# An antibody Fv against a SnoaL-like domain

The binder covers a mostly helical surface of a SnoaL-like domain-containing protein from Actinomycetes, reaching adjoining loops and a strand. Every structure here, and every gain, loss or tie, is a computational estimate rather than a measurement.

Target: MTTAVETTLAHFNAWTGGDFEEALRHVSPDVVCDTPNGTLTGPEAYRGFMGPFAASLRSSKLLAAFGDDHQALIMYDAETALVADAPGAELHTVRDGLITSIKIIFDRQPFVEARRS

Starting Fv: VH: EVQLVESGGGLVQPGGSLRLSCATSGYTFSGNRIHWMRQAPGKGLEWVAGISPDTGHASHNQRFMDRFTISVDKSTSTAYMQMNSLRAEDTAVYYCARKGVNNDENSYGFGMVWGQGTLVTVSS VL: DIQMTQSPSSLSASVGDRVTITCRASQDIYDVLNWYQQKPGKAPKLLIYYKNALESGVPSRFSGSGSGTDYTLTISSLQPEDFATYYCQQTWKTPYTFGQGTKVEIK

Backbone model:
């Protein structure tokens, strides 16, 4: 039996390691992702949001991971081509080895500013 | 210094098999995906597959998936590609490459590093 | 599969010239595009990722631009070491397809 943390870390290692298709293998077809930009439903909407971020990634560092059989919470630092300091936190709900719910918290403002320049 | 060294290429008849190796060094093997690309003589680049060293899960270009199988050995920090039922159109230089965007605190592993390539020739 | 079409297939240029290479995707790839340089007998070298981010050690005369399906690599002042073949690659969806290449030759 895979804990929620194990699923979440496999997903994290895949998208930070440059293969978003592998990351999507851990995501339920019914996934709902809550972001500061709004709610995303389904793997393709999630890819549209997270895929470009992952593709822009220069480095990352996992700061903490906690969880139980059903949920996992991670926090990480990230450096991207657009934003040099882009920390994030994610709460995942996992069922049957698949992520069914993602809540992402990050500061939108540096990304807004980077696009204007 | 990050290095990837491919080996195992050579001359093989149609229908034959080869096993390619990608020996890695100079970085943390786990957390860094390895990709295989190929390039037929005088032709462009083609992505073949990628593999996660942590899970052993692979993503494949579907046109090769039934004949090419990729794997890793964490204990030797080596990736492999088993190539079966080889055809003349599989003649190419095969490269492995690693994208260094991982959770390691050490930044000298960043960026994309390619091996030198190994030539596979499929000919009667 | 997402098809990547490069233009031109080849070009001749002189040192100091501004060189522009285009790459068109068969569908939106959301800026998830890389540019590579390859010299004869050598492995490709990543120049640009995520449309316009320069890989470490790549000279600033290389730049990328574009959006949606249309992308461009620009070399602002061609140097002798820039005579090579250039490839674009999308990594938005598998298979991660390359353009057919653009050979830049000395005039």
């Amino acid at each position: 039996m895979t804990t929620a943390v194990e699923t979440t870390l496999a997903h994290f290692n895949a998208w930070t390691g440059g293969d978003f298709e592998e990351a999507l293998r851990h995501v339920s077809p019914d996934v709902v992702c809550d972001t500061p930009n709004g709610t995303l439903t389904g793997p393709e909407a999630y890819r549209g949001f997270m895929g470009p971020f992952a593709a822009s990634l220069r480095s990352s560092k996992l700061l903490a991971a906690f969880g139980d059989d059903h949920q996992a919470l991670i926090m990480y630092d990230a450096e991207t081509a657009l934003v040099a300091d882009a920390p994030g936190a994610e709460l995942h709900t996992v069922r049957d080895g698949l992520i069914t719910s993602i809540k992402i918290i990050f500061d939108r403002q540096p990304f807004v500013e980077a696009r204007r320049s | 210094e990050v290095q990837l060294v491919e080996s195992g290429g050579g001359l093989v008849q149609p229908g034959g098999s080869l096993r390619l190796s990608c020996a890695t060094s100079g970085y943390t093997f786990s957390g860094n995906r390895i990709h295989w690309m190929r390039q037929a003589p005088g032709k462009g680049l083609e992505w073949v597959a990628g593999i996660s060293p942590d899970t052993g899960h692979a993503s494949h270009n579907q046109r090769f998936m039934d004949r090419f199988t990729i794997s890793v050995d964490k204990s030797t920090s080596t990736a492999y590609m088993q190539m079966n039922s080889l055809r003349a159109e599989d003649t190419a230089v095969y490269y492995c490459a690693r994208k260094g965007v991982n959770n390691d605190e050490n930044s000298y592993g960043f960026g994309m590093v390619w091996g030198q390539g190994t030539l596979v020739t499929v000919s009667s | 599969d997402i098809q990547m079409t490069q233009s031109p297939s080849s070009l001749s240029a002189s040192v100091g010239d501004r060189v522009t290479i285009t790459c068109r995707a068969s569908q939106d790839i959301y800026d998830v595009l890389n540019w590579y340089q390859q010299k004869p007998g050598k492995a490709p070298k990543l120049l640009i990722y995520y449309k316009n981010a320069l890989e470490s050690g790549v000279p600033s005369r290389f730049s990328g631009s574009g959006s949606g399906t249309d992308y461009t690599l620009t070399i602002s002042s061609l140097q002798p070491e820039d005579f090579a073949t250039y490839y674009c690659q999308q990594t938005w969806k598998t298979p991660y397809t390359f353009g057919q290449g653009t050979k830049v030759e000395i005039k």

Binder residues carry H: (heavy chain) or L: (light chain), and residues without a prefix belong to the target. Numbering runs sequentially along each chain. The starting Fv is the first lead.

## Step 1

The changes are L:Y50->H + L:Y96->K. L:Y50, in CDR-L2, packs against P52, A55, S56 and L82, while L:Y96, in CDR-L3, hydrogen-bonds to D19. Adding this pair should make predicted binding far weaker. No reliable pose emerges, so there are no new contacts to read, and neither change can be singled out.

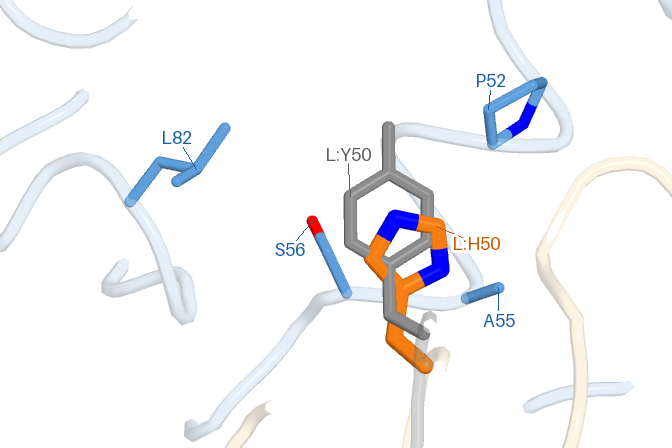
L:Y50->H near P52, A55, S56 and L82, with the old side chain gray, the new one orange and target residues blue. These views use one predicted model apiece and draw its polar contacts as dashes; the text follows the consensus of the predictions, so the two can differ.

## Step 2

L:Y50->K alone replaces the ring lying against P52, A55, S56 and L82. The short version: likely much worse binding. Again the complex cannot be placed with confidence. This largely nonpolar patch probably needs tyrosine's broad face, which a flexible, charged lysine cannot supply.

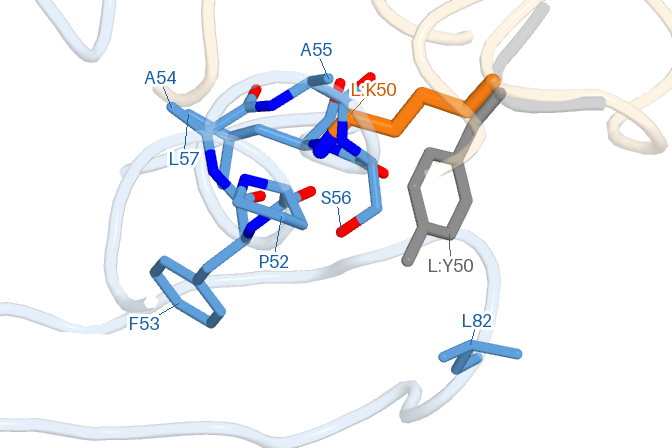
L:Y50->K laid onto the earlier design's pose, near P52, A55, S56 and L82.

## Step 3

In H:V101->N + L:Y30->K, the CDR-H3 valine rests on T16 and the CDR-L1 tyrosine only grazes P52. With these changes, the binder likely ranks alongside the current lead. Both new residues keep those contacts, though H:F110 leaves S59. Neither site seems demanding, and the lead stays.

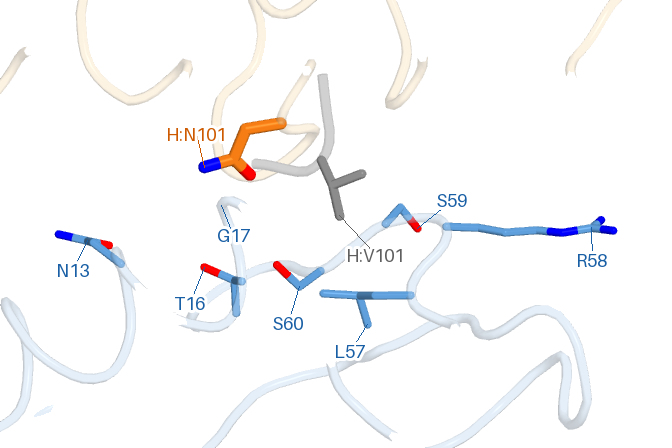
H:V101->N near T16, G17 and L57 through S60.

## Step 4

Next is H:R33->K + H:H57->E. H:R33, in CDR-H1, forms a salt bridge with D19, and H:H57, in CDR-H2, packs against and hydrogen-bonds to E22. The pair is predicted to disfavor complex formation.

H:K33 bridges to D19 and E22, and new hydrogen bonds link H:E57 to the target's H26 and the H:A58 backbone to R25. However, H:E57 puts negative charge beside E22, and the L:Y49 bond to R58 and L:K93 salt bridge to E44 disappear. Repulsion is a plausible cause, though neither change is isolated.

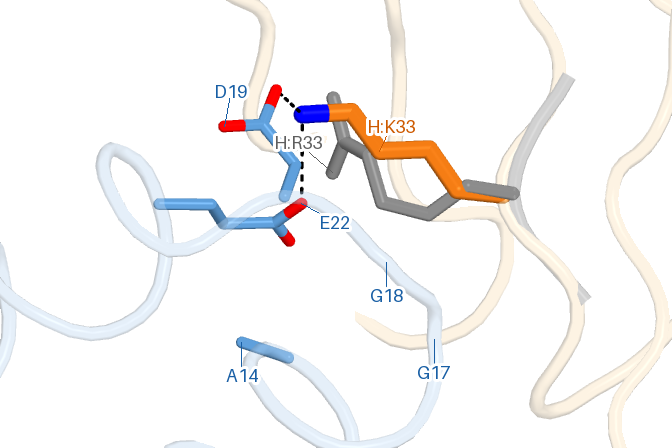
H:R33->K near G17, G18, D19 and E22.

## Step 5

H:F110->P removes a CDR-H3 ring that lies on S59. Adding it should make predicted binding no different. Proline makes no lasting contact, and the H:H57 packing on E22 and L:K93 salt bridge go. New contacts with G17, A10 and E21 may compensate. The change is not kept.

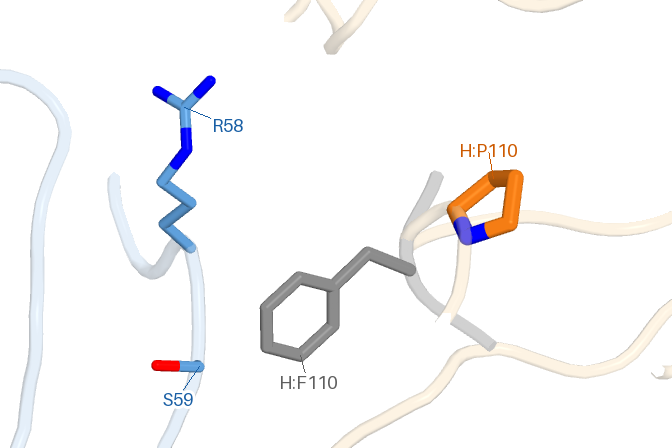
H:F110->P near R58 and S59.

## Step 6

H:G31->R + L:Y30->S alters CDR-H1 and CDR-L1, where the glycine just brushes G17 and the tyrosine P52. The short version: likely better binding. H:R31 packs against N13, while L:S30 has no steady partner. L:Y49 gains packing on S56, and H:H57 loses it on E22. Arginine's reach to the helix may help, but the credit belongs to the pair, which enters the lead.

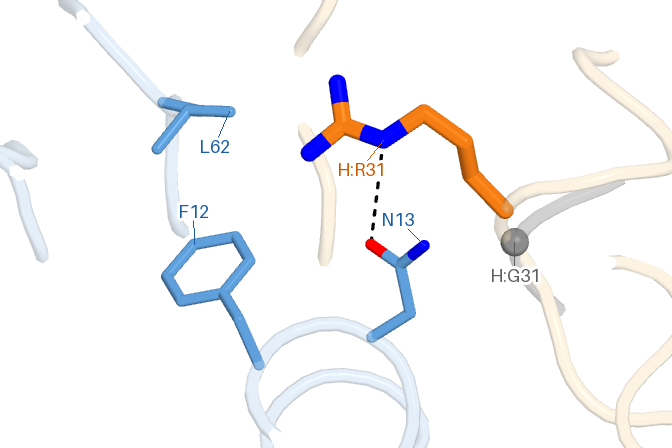
H:G31->R near F12, N13 and L62.

## Step 7

H:N102->G strips a CDR-H3 side chain that skims S60, K61 and L62. With it, the binder is predicted to rank level with the current lead. Glycine still grazes S60, and H:R31 loses its packing on N13. The asparagine side chain seems to add little, but the lead is unchanged.

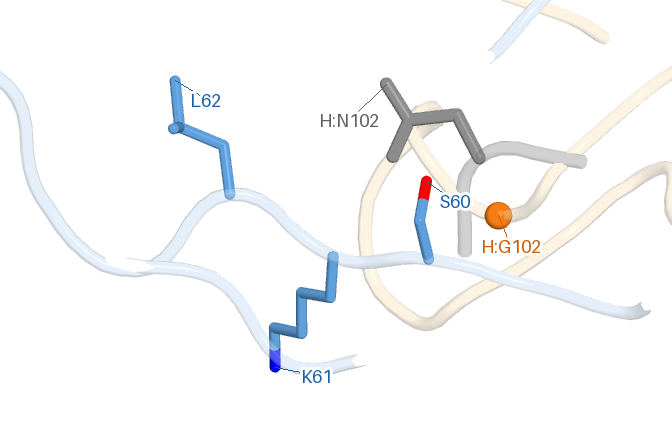
H:N102->G near S60, K61 and L62.

## Step 8

L:W92->F shrinks a CDR-L3 residue that packs on R47 and P52 and hydrogen-bonds to R47 through its backbone. The change likely favors complex formation.

Phenylalanine covers R47, G48 and P52, and the pose shifts. Hydrogen bonds form from H:N32 to the G17 backbone, H:S52 to D19 and H:T55 to E22. Contacts of H:R33 with E22, H:D54 with N13 and H:F110 with S59 drop out. The smaller ring may let the whole Fv settle better against the helices. L:F92 joins the lead.

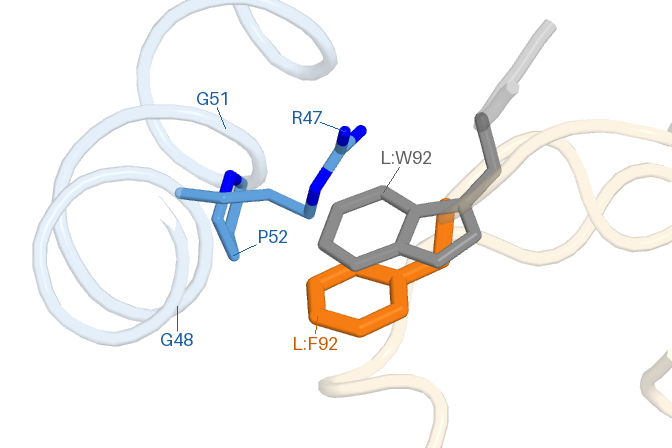
L:W92->F near R47, G48, G51 and P52.

## Step 9

H:V101->I lengthens a side chain that now rests on L57. Adding it should leave predicted binding about the same. Isoleucine reaches R58 as well, to no evident benefit, consistent with a tolerant position. Valine stays.

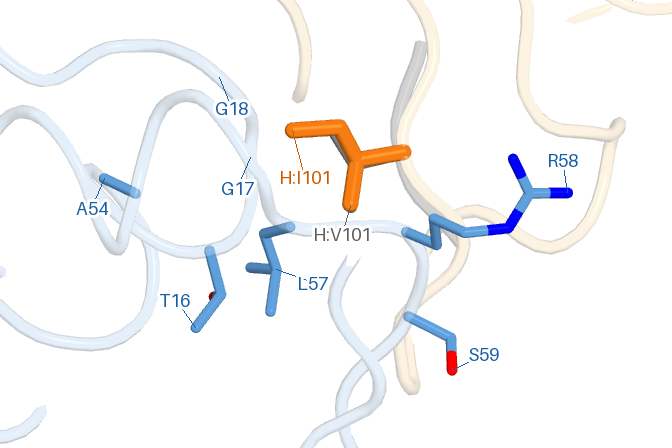
H:V101->I near T16, G17, L57 and R58.

## Step 10

H:N32->Q extends the CDR-H1 amide that hydrogen-bonds to the G17 backbone. The short version: likely no change in binding. Glutamine only brushes G17, while L:Y96 gains a hydrogen bond to E21, perhaps an even trade. The lead keeps asparagine.

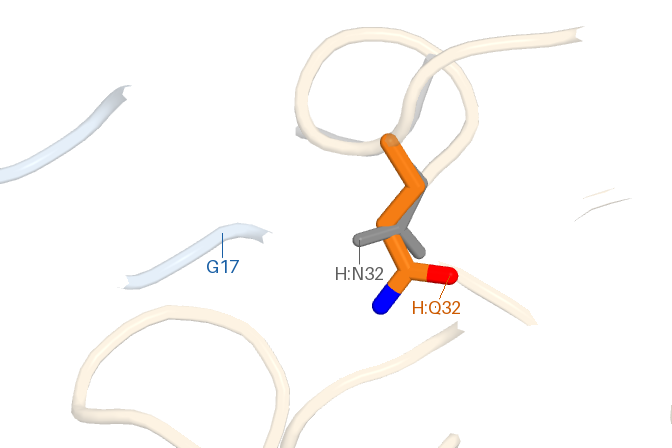
H:N32->Q beside G17.

## Step 11

H:R33->A removes the arginine that packs against D19 and forms a salt bridge with it. With this change, the binder is predicted to rank above the current lead.

Alanine still packs on D19 and makes a backbone-to-backbone hydrogen bond with G17. The H:S52 backbone bonds to D19 and H:V101 reaches S59, while H:N32 loses its G17 bond and L:S30 a contact with P52. A short side chain probably lets the loops meet more closely, outweighing the charge pair. H:A33 is carried forward.

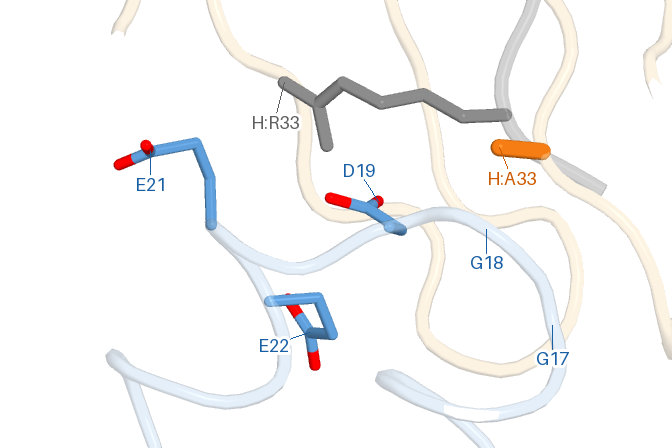
H:R33->A near G17, G18, D19, E21 and E22.

## Step 12

H:A58->S adds a hydroxyl to a CDR-H2 residue whose backbone hydrogen-bonds to R25. This likely leaves complex formation unaffected. The bond persists, as expected of a main-chain contact, and alanine stays.

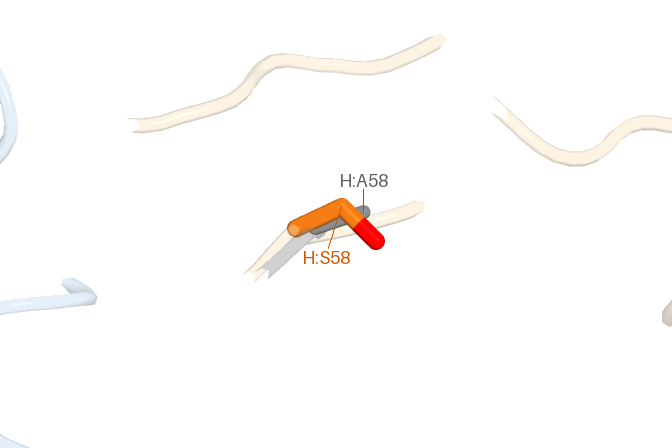
H:A58->S, with no target residue close enough to draw.

## Step 13

H:T55->S trims a methyl from a CDR-H2 residue that packs on and hydrogen-bonds to E22. Adding it should make no difference to predicted binding. Serine keeps the bond but not the packing, and H:H57 lets go of E22. A hydroxyl may be enough here. Threonine is retained.

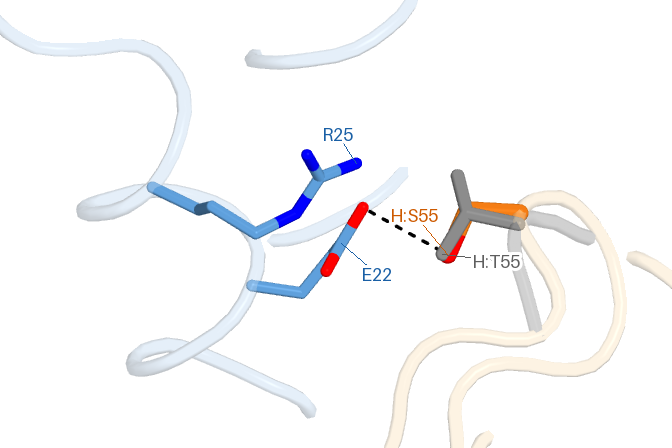
H:T55->S near E22 and R25.

## Step 14

L:F92->Y adds a hydroxyl to the ring covering R47, G48 and P52, at a position whose backbone again bonds to R47. The short version: likely unchanged binding. Tyrosine keeps these contacts, while L:K93 comes near the like-charged R47. Ring size seems to matter more than the hydroxyl, and phenylalanine stays.

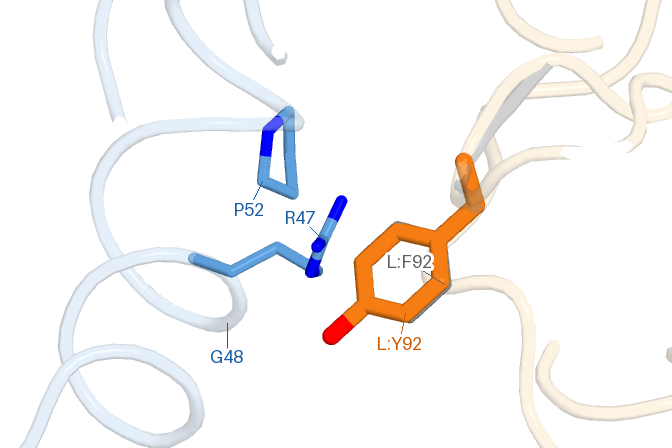
L:F92->Y against R47, G48 and P52.

## Step 15

H:N102->K + L:F92->Y combines that ring change over R47, G48 and P52 with one in CDR-H3. H:N102 now packs on S59 and pairs its backbone with those of R58 and S60. With both changes, the binder likely ranks alongside the current lead.

These contacts survive, H:D104 gains packing on K61, and L:K93 again approaches R47. Main-chain pairing would explain why lysine, like glycine earlier, is tolerated. Neither change is kept.

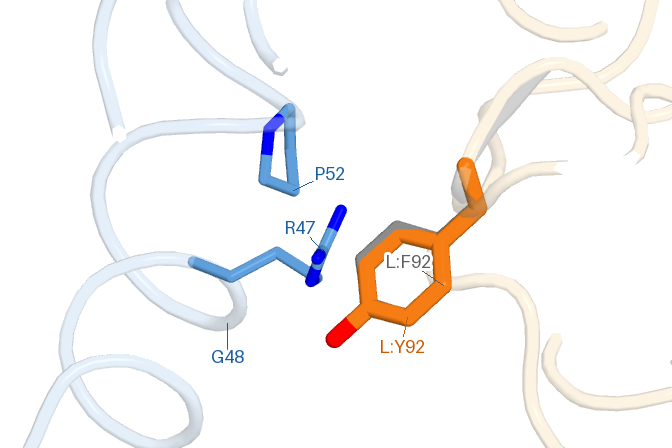
L:F92->Y beside R47, G48 and P52.

## Step 16

H:F110->V + L:Y50->D replaces rings that lie on R58 and on P52 and S56, respectively. The pair is predicted to strongly disfavor complex formation, and no dependable pose results. Since proline was tolerated at H:110 and lysine was not at L:50, losing the tyrosine is the likelier cause, though this step cannot separate them. The lead stands.

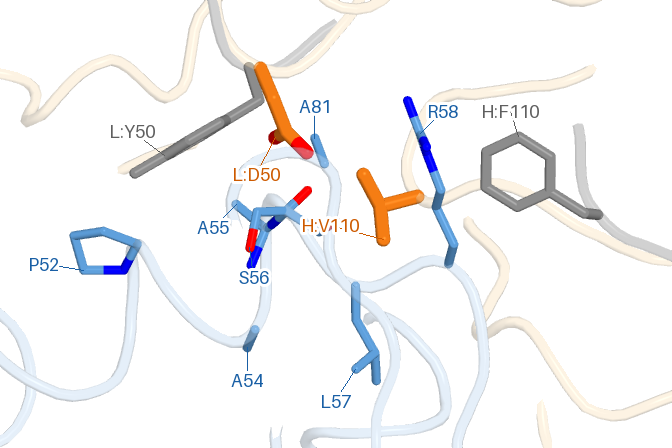
L:Y50->D + H:F110->V laid onto the earlier design's pose, near P52, A55, S56 and R58.

## The resulting design

The best design comes from step 11 and carries H:G31->R + H:R33->A + L:Y30->S + L:W92->F. It is predicted to bind far better than the start, with a confidently modelled interface.

Final Fv: VH: EVQLVESGGGLVQPGGSLRLSCATSGYTFSRNAIHWMRQAPGKGLEWVAGISPDTGHASHNQRFMDRFTISVDKSTSTAYMQMNSLRAEDTAVYYCARKGVNNDENSYGFGMVWGQGTLVTVSS VL: DIQMTQSPSSLSASVGDRVTITCRASQDISDVLNWYQQKPGKAPKLLIYYKNALESGVPSRFSGSGSGTDYTLTISSLQPEDFATYYCQQTFKTPYTFGQGTKVEIK

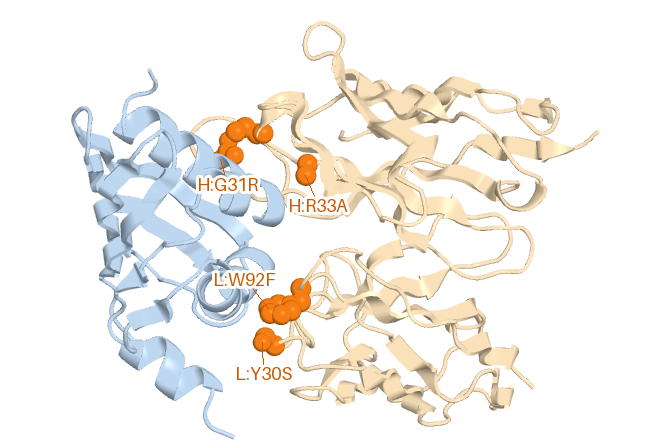
The whole final complex, with the target pale blue, the binder pale orange and side chains that differ from the start as orange spheres.

## What this target wants

The predictions favor aromatic rings around P52. Tyrosine at L:50 covers P52 and S56, and phenylalanine or tyrosine at L:92 suits R47, G48 and P52 better than tryptophan.

Beside G17 and D19, they favor a small H:33 that allows backbone contact. Arginine at H:31, reaching N13 and T16, is favored together with serine at L:30. Hydrogen-bond donors at H:55 and H:57 meet E22, with serine or threonine serving equally at H:55. CDR-H3 follows the R58 to L62 strand largely through backbone bonds, and H:101, H:102 and H:110 tolerate the varied side chains tried, apart from the unresolved valine at H:110.

Above all, the predictions argue against replacing L:Y50, particularly with a charged residue. More tentatively, they argue against an acidic side chain beside E22.